The target was a bacterial TerD domain-containing protein.

Target sequence: MSVTLAKGGNVSLSKQAPNLTKVAVGLGWDVRTTTGADYDLDASALACGPNLKVLSDQHFVFYNNLRSPEGTIEHTGDNLTGEGEGDDEVVNVDLAATPPTITNIFFAVSIHDADARGQSFGQIRNAFIRVVDQQTGAELARYDLTEDASTETAMIFGELYRHGGEWKFRAIGQGYASGLAGIARDYGVNV

Starting minibinder sequence: MLERFQEVLARLMDHPGISLMGRHEIFLRIARQVSDEEDRFALSQVFKRAARPDWREYAAQTVAPFLETPAGRAFIEELERAVQ

Predicted structure:
Amino acid sequence: MSVTLAKGGNVSLSKQAPNLTKVAVGLGWDVRTTTGADYDLDASALACGPNLKVLSDQHFVFYNNLRSPEGTIEHTGDNLTGEGEGDDEVVNVDLAATPPTITNIFFAVSIHDADARGQSFGQIRNAFIRVVDQQTGAELARYDLTEDASTETAMIFGELYRHGGEWKFRAIGQGYASGLAGIARDYGVNV
Amino acid sequence: MLERFQEVLARLMDHPGISLMGRHEIFLRIARQVSDEEDRFALSQVFKRAARPDWREYAAQTVAPFLETPAGRAFIEELERAVQ
């Protein structure tokens, strides 16, 4: 049974699924009808150590860098659960193989080239992040973003993190008017 | 023109002096100079696929006609200047 989280909430994935090894992190959204250019949203992941900065630029996983150096985080481009789960993009994470130096993995969605197109999350509806156990297909956790983000062009949706020997998921919902570059800078990616 | 574009995009992606976000900023800056919205969108889609093994075939299917126009030639020349 999936746990639906409010902003700022968390849940232990390890307690939900004691044999958990691999997850699919699904990110989805709907774009309201607009009068301008089409919206182009992208998912990304940032694998951080205890200082909450990426271990290297290569630990920023997105469309131009599809796999982390350890091979444990992968941006698939294909909907892993395209058979009806409705995710627009999927990032696979091998939690069991993740080295202890990676303590937090943040997931963001950004609007490609939004400033040039006058676009923002104000036109995005039904945005969500969910965590799926790859072995069973069960959704373990879900956060539906209901926050007003009309001035932001990127958003941190949530994070996978270690706590007390467990993997947990936290709903975040933090918007960035500075877009993907702002997120990248905040998490220590060279810009 | 297609092969020329494919070569310069590969150089951008493999350039030892350009960071991951640097590739992003360079490509977007130059793509914004293309006036037609559908051409800009197609270029963006090729760029987003540049790390995937089939990106050259994708470029051939989507932006090849644009690359044969004067705007396409100008785009390639500007990108070449940026990665030299």

All structures and mutation effects described here were predicted by computation, not measured.

## Position 25

Mutating binder glutamate 25 to aspartate left predicted affinity about the same. Glu25, in helix 2, only grazed target Ala181, and the shorter aspartate made no steady contact, so there was apparently little to lose. The starting design remained the reference, the best design so far and the basis for the next mutant.

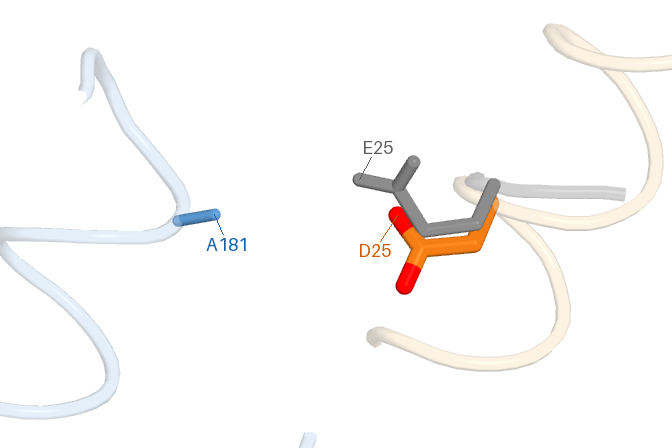
Glutamate 25 to aspartate near target Ala181, with the old side chain in gray, the new one in orange and the target residue in blue. Here and below, any dashes link polar atoms that lie close in one sampled model; the text follows the consensus of the predictions, so the two can differ.

## Position 50

The alanine 50 to glycine mutant came out far behind in the prediction and was discarded. Ala50, in binder helix 3, had only a marginal contact with target Asn64, yet with glycine the binder could not be placed reliably on the target. Glycine makes a backbone more flexible and may have loosened this end of the helix.

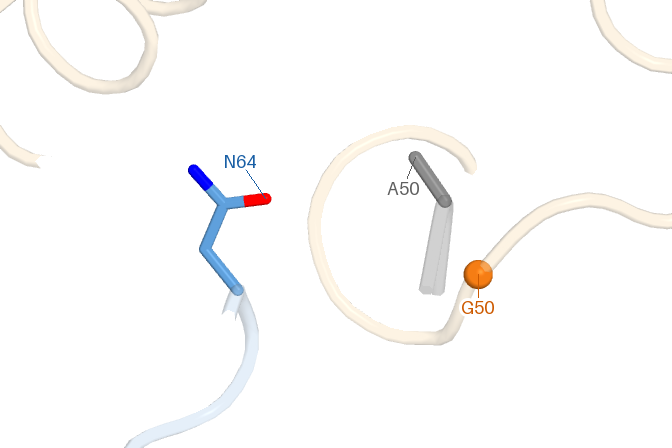
Alanine 50 to glycine, beside target Asn64.

## Position 24

Predicted affinity rose on changing histidine 24 to arginine in binder helix 2. Arginine kept a hydrogen bond to target Tyr63, as histidine had made, and added a contact with target Leu180. Its long, flexible side chain probably allowed it to serve both a polar and a nonpolar partner. This mutant became the reference.

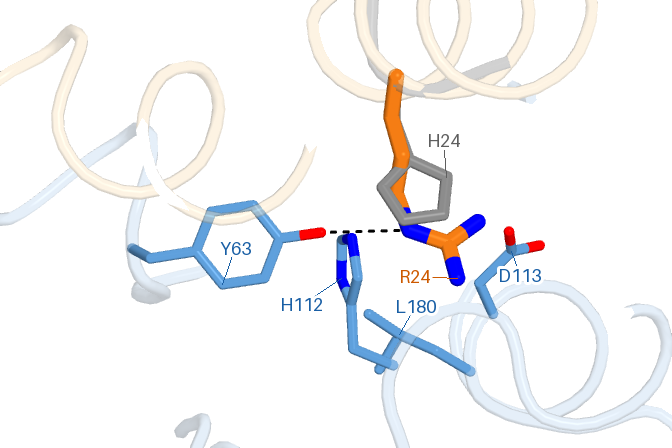
Histidine 24 to arginine, with target Tyr63, His112, Asp113 and Leu180.

## Position 20

Changing leucine 20 to glutamate was computed to be strongly unfavorable. Leu20, in binder helix 2, had rested against target Asp57, Phe62 and Asn65, whereas the mutant had no dependable binding geometry. A carboxylate would be costly to bury against the phenylalanine ring and could be repelled by the aspartate. Leucine was retained.

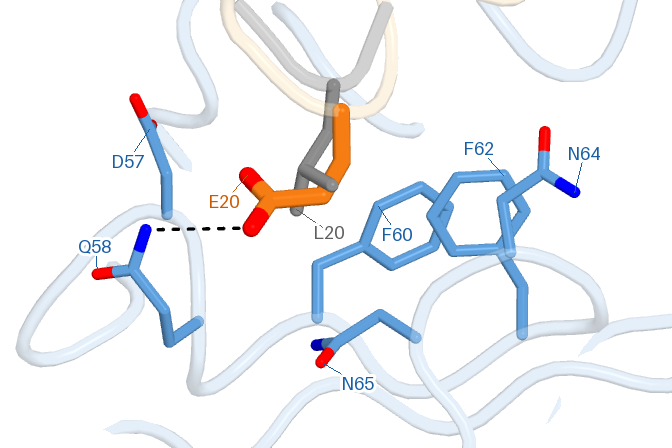
Leucine 20 to glutamate, among target residues including Asp57, Phe62 and Asn65.

## Position 48

With the mutation of lysine 48 to histidine, predicted affinity fell sharply. From binder helix 3, Lys48 had formed salt bridges with target Asp40 and Asp42 and lain against target Tyr63 and His112. The mutant complex could not be modelled with confidence. Histidine, shorter and mostly uncharged at neutral pH, probably could not satisfy the acidic pair. The reference kept lysine.

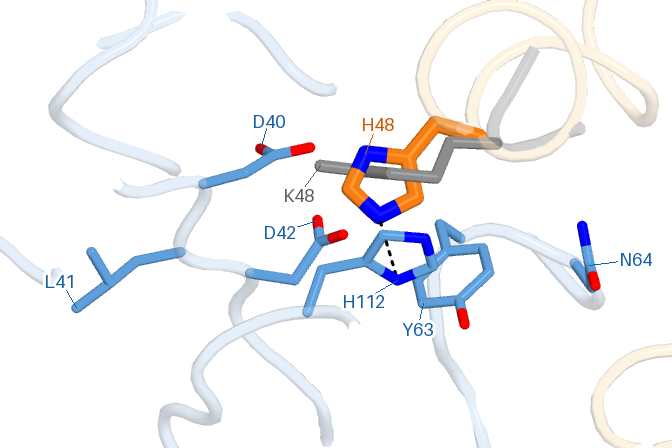
Lysine 48 to histidine, with target Asp40, Asp42, Tyr63 and His112.

## Position 24 revisited

Mutating binder arginine 24 to tyrosine put the design far behind the reference in the prediction. Tyr24 still touched target Tyr63 but lost both the hydrogen bond to it and the contact with target Leu180. A new contact between binder Ser44 and target His112 did not compensate. The rigid ring apparently could not position a polar group as histidine and arginine had, and Arg24 stayed.

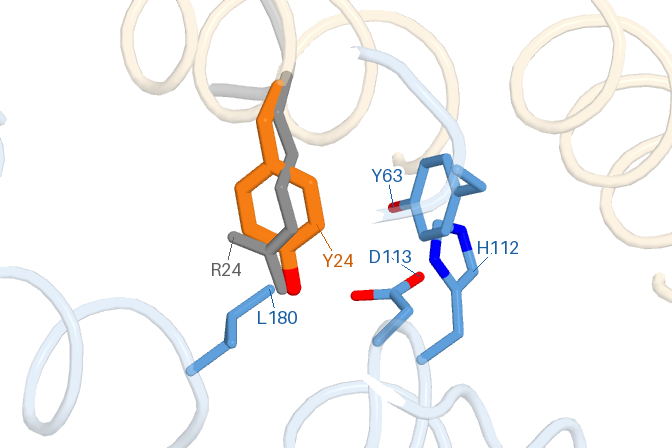
Arginine 24 to tyrosine, with target Tyr63, His112, Asp113 and Leu180.

## Position 50 revisited

The alanine 50 to isoleucine mutant came out level in the prediction and was not carried forward. Like alanine, isoleucine only brushed target Asn64. Elsewhere, binder Ser19 gained a hydrogen bond to the backbone of target Asn190, binder Met21 met target Phe62, and binder Glu37 formed a salt bridge with target Arg117, all without net benefit. Taken with the glycine result, this suggested that the position mattered more for supporting the helix than for contacting the target.

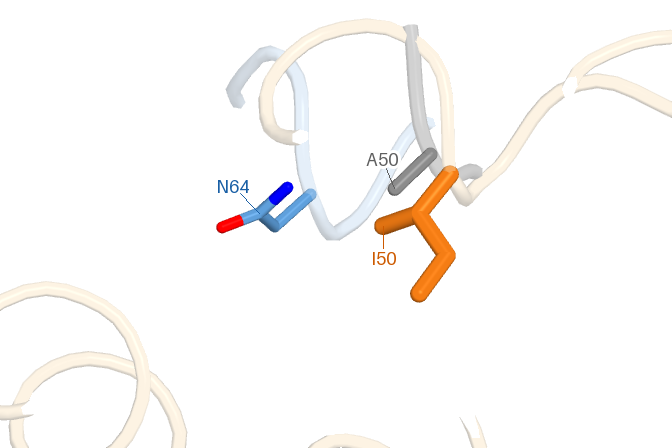
Alanine 50 to isoleucine, beside target Asn64.

## Position 28

Predicted affinity fell when leucine 28 was changed to valine. Leu28, in binder helix 2, had spanned target His112 and Asp113, but valine reached only the aspartate. The shorter reach was a likely cause, perhaps along with valine's weaker preference for helices. The mutation was dropped.

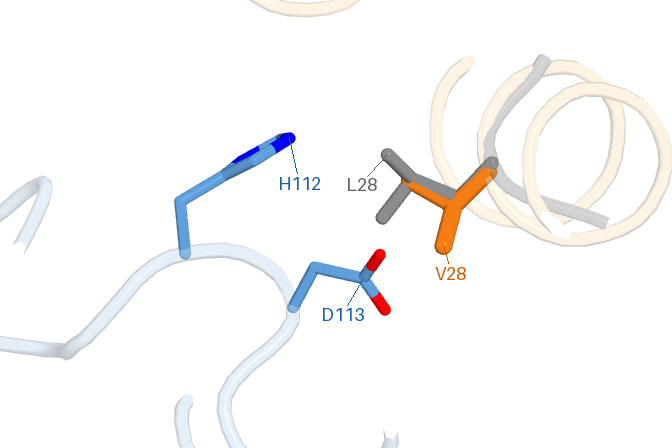
Leucine 28 to valine, with target His112 and Asp113.

## Position 47

The mutation of phenylalanine 47 to glutamate was computed to be highly unfavorable and was rejected. Phe47, in binder helix 3, had sat against target Tyr63 and Asn64, with a backbone hydrogen bond to the latter. No reliable bound arrangement emerged for the mutant. Since glutamate has the same backbone groups, the likelier cause was the exchange of a broad aromatic surface for a charge.

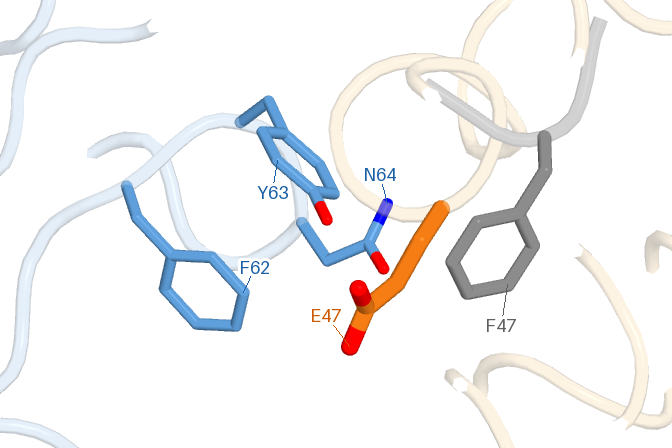
Phenylalanine 47 to glutamate, with the mutant superimposed on the reference pose near target Phe62, Tyr63 and Asn64.

## Position 51

The alanine 51 to valine mutant came out ahead in the prediction. In the binder loop after helix 3, both side chains contacted target Asn64 and Leu66, and the larger valine plausibly filled that space better. Binder Lys48 lost some packing against target Asp42, while binder Glu37 gained a salt bridge with target Arg117, although that bridge had brought no net gain in the Ile50 mutant. Val51 joined Arg24 in the reference.

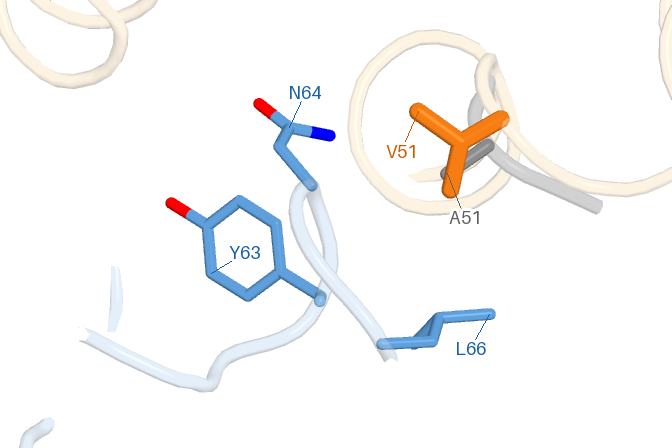
Alanine 51 to valine, with target Tyr63, Asn64 and Leu66.

## Position 44

Changing serine 44 to threonine in binder helix 3 was computed to be neutral. Serine had only skimmed target His112, and threonine, with its extra methyl group, made fuller contact. That addition seemed too small to matter, and the reference kept serine.

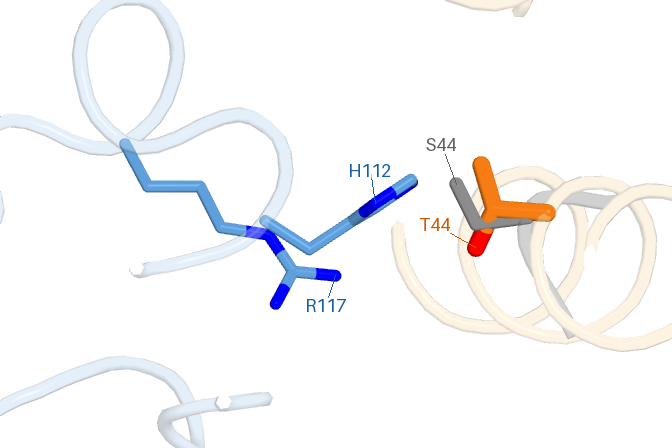
Serine 44 to threonine, near target His112 and Arg117.

## Position 51 revisited

Mutating binder valine 51 to asparagine lowered predicted affinity. Asparagine stayed against target Asn64 and added a hydrogen bond to the backbone of target Tyr63, but it lost target Leu66. An amide must give up bonds to water to make such a hydrogen bond, so the nonpolar contact was probably worth more. Val51 was retained.

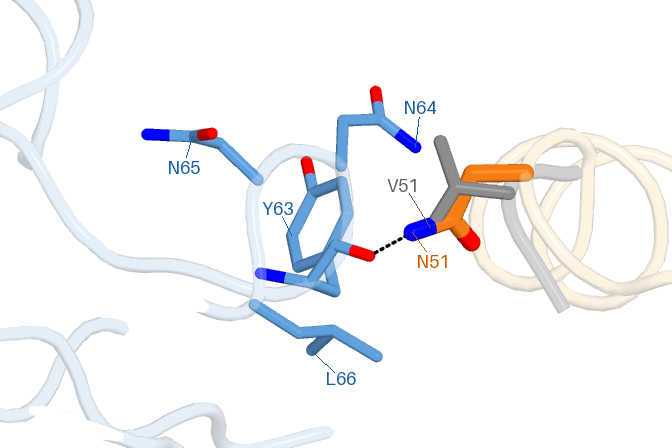
Valine 51 to asparagine, with target Tyr63, Asn64, Asn65 and Leu66.

## Position 21

The methionine 21 to valine mutant came out behind in the prediction and was set aside. Met21, in binder helix 2, had covered a hydrophobic patch formed by target Phe60, Leu180, Ala181, Ala184 and Val191. Of these, valine reached only Phe60 and Val191, and a new contact between binder Leu20 and target Gln58 did not make up the difference. The patch appeared to suit a long, flexible side chain.

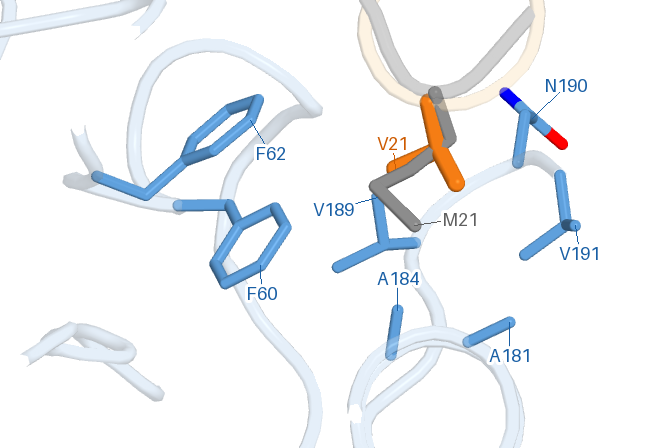
Methionine 21 to valine, among target residues including Phe60, Ala181, Ala184 and Val191.

## Position 41

Changing phenylalanine 41 to tyrosine was computed to be favorable, and the mutant became the reference. Phe41, in binder helix 3, had made glancing contacts with target Asp38 and Arg117, and tyrosine kept only the one with Arg117. The contacts did not explain the gain, though a hydroxyl group may suit a position at the edge of the interface.

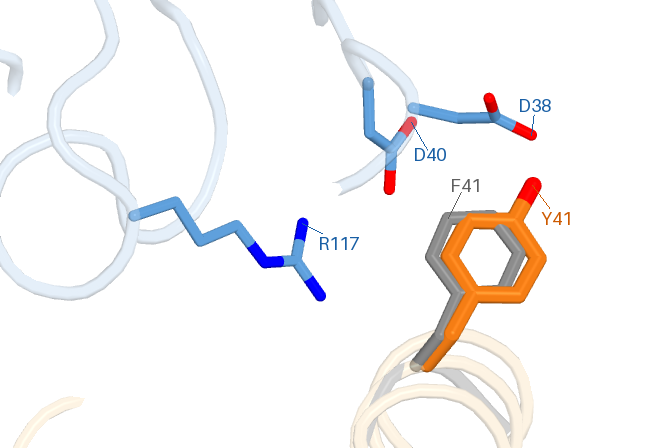
Phenylalanine 41 to tyrosine, near target Asp38, Asp40 and Arg117.

## Position 51 again

Reverting binder valine 51 to alanine caused predicted affinity to fall, so valine stayed. Alanine still contacted target Asn64 and Leu66, but presumably buried less nonpolar surface against them. This reproduced the earlier preference for valine, now with Tyr41 present in the binder.

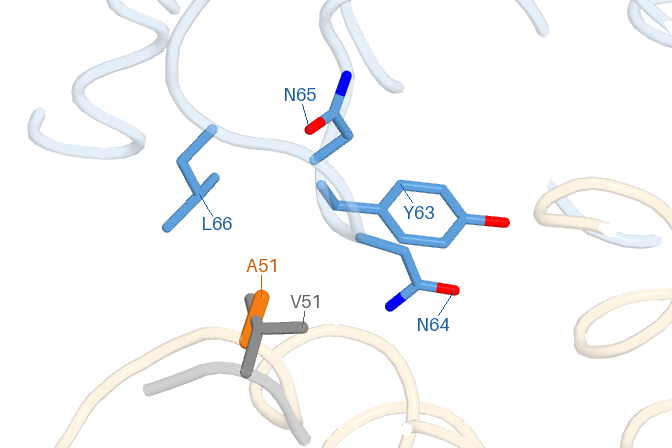
Valine 51 to alanine, with target Tyr63, Asn64, Asn65 and Leu66.

## Final design and target preferences

The best design combined histidine 24 to arginine, phenylalanine 41 to tyrosine and alanine 51 to valine. It came out far ahead of the starting design in the prediction, and its interface was modelled with confidence.

Final sequence: MLERFQEVLARLMDHPGISLMGRREIFLRIARQVSDEEDRYALSQVFKRAVRPDWREYAAQTVAPFLETPAGRAFIEELERAVQ

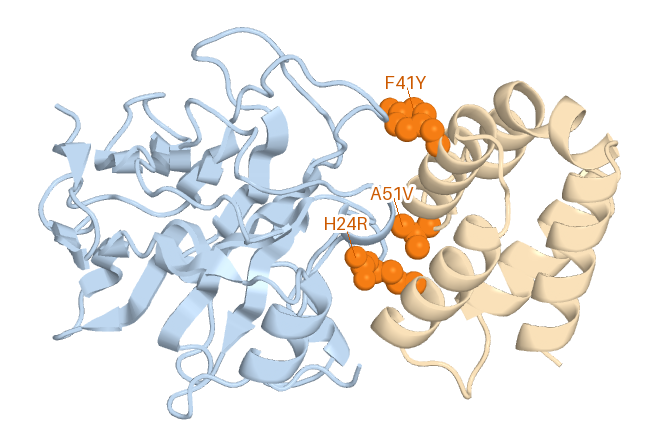
The final complex, with the target in pale blue, the binder in pale orange and the side chains that differ from the starting design as orange spheres.

In binder helix 2, the predictions favored nonpolar side chains with sufficient reach: Leu20 against target Phe62, Met21 across the patch around target Phe60 and Leu180, and Leu28 over target His112 and Asp113. Position 24 did best with a long hydrogen-bonding residue, arginine, which engaged both target Tyr63 and Leu180.

In helix 3 and the following loop, they favored aromatic Phe47 against target Tyr63 and Asn64, positively charged Lys48 at target Asp40 and Asp42, and nonpolar Val51, in preference to alanine or asparagine, beside target Leu66. Tyrosine was preferred to phenylalanine at binder position 41 for unclear reasons, while positions 25, 44 and 50 tolerated aspartate, threonine and isoleucine, respectively.

The predictions argued most strongly against glutamate at binder position 20 or 47, histidine at 48, tyrosine at 24 and glycine at 50. They also disfavored, less severely, shortening binder Met21 or Leu28 to valine.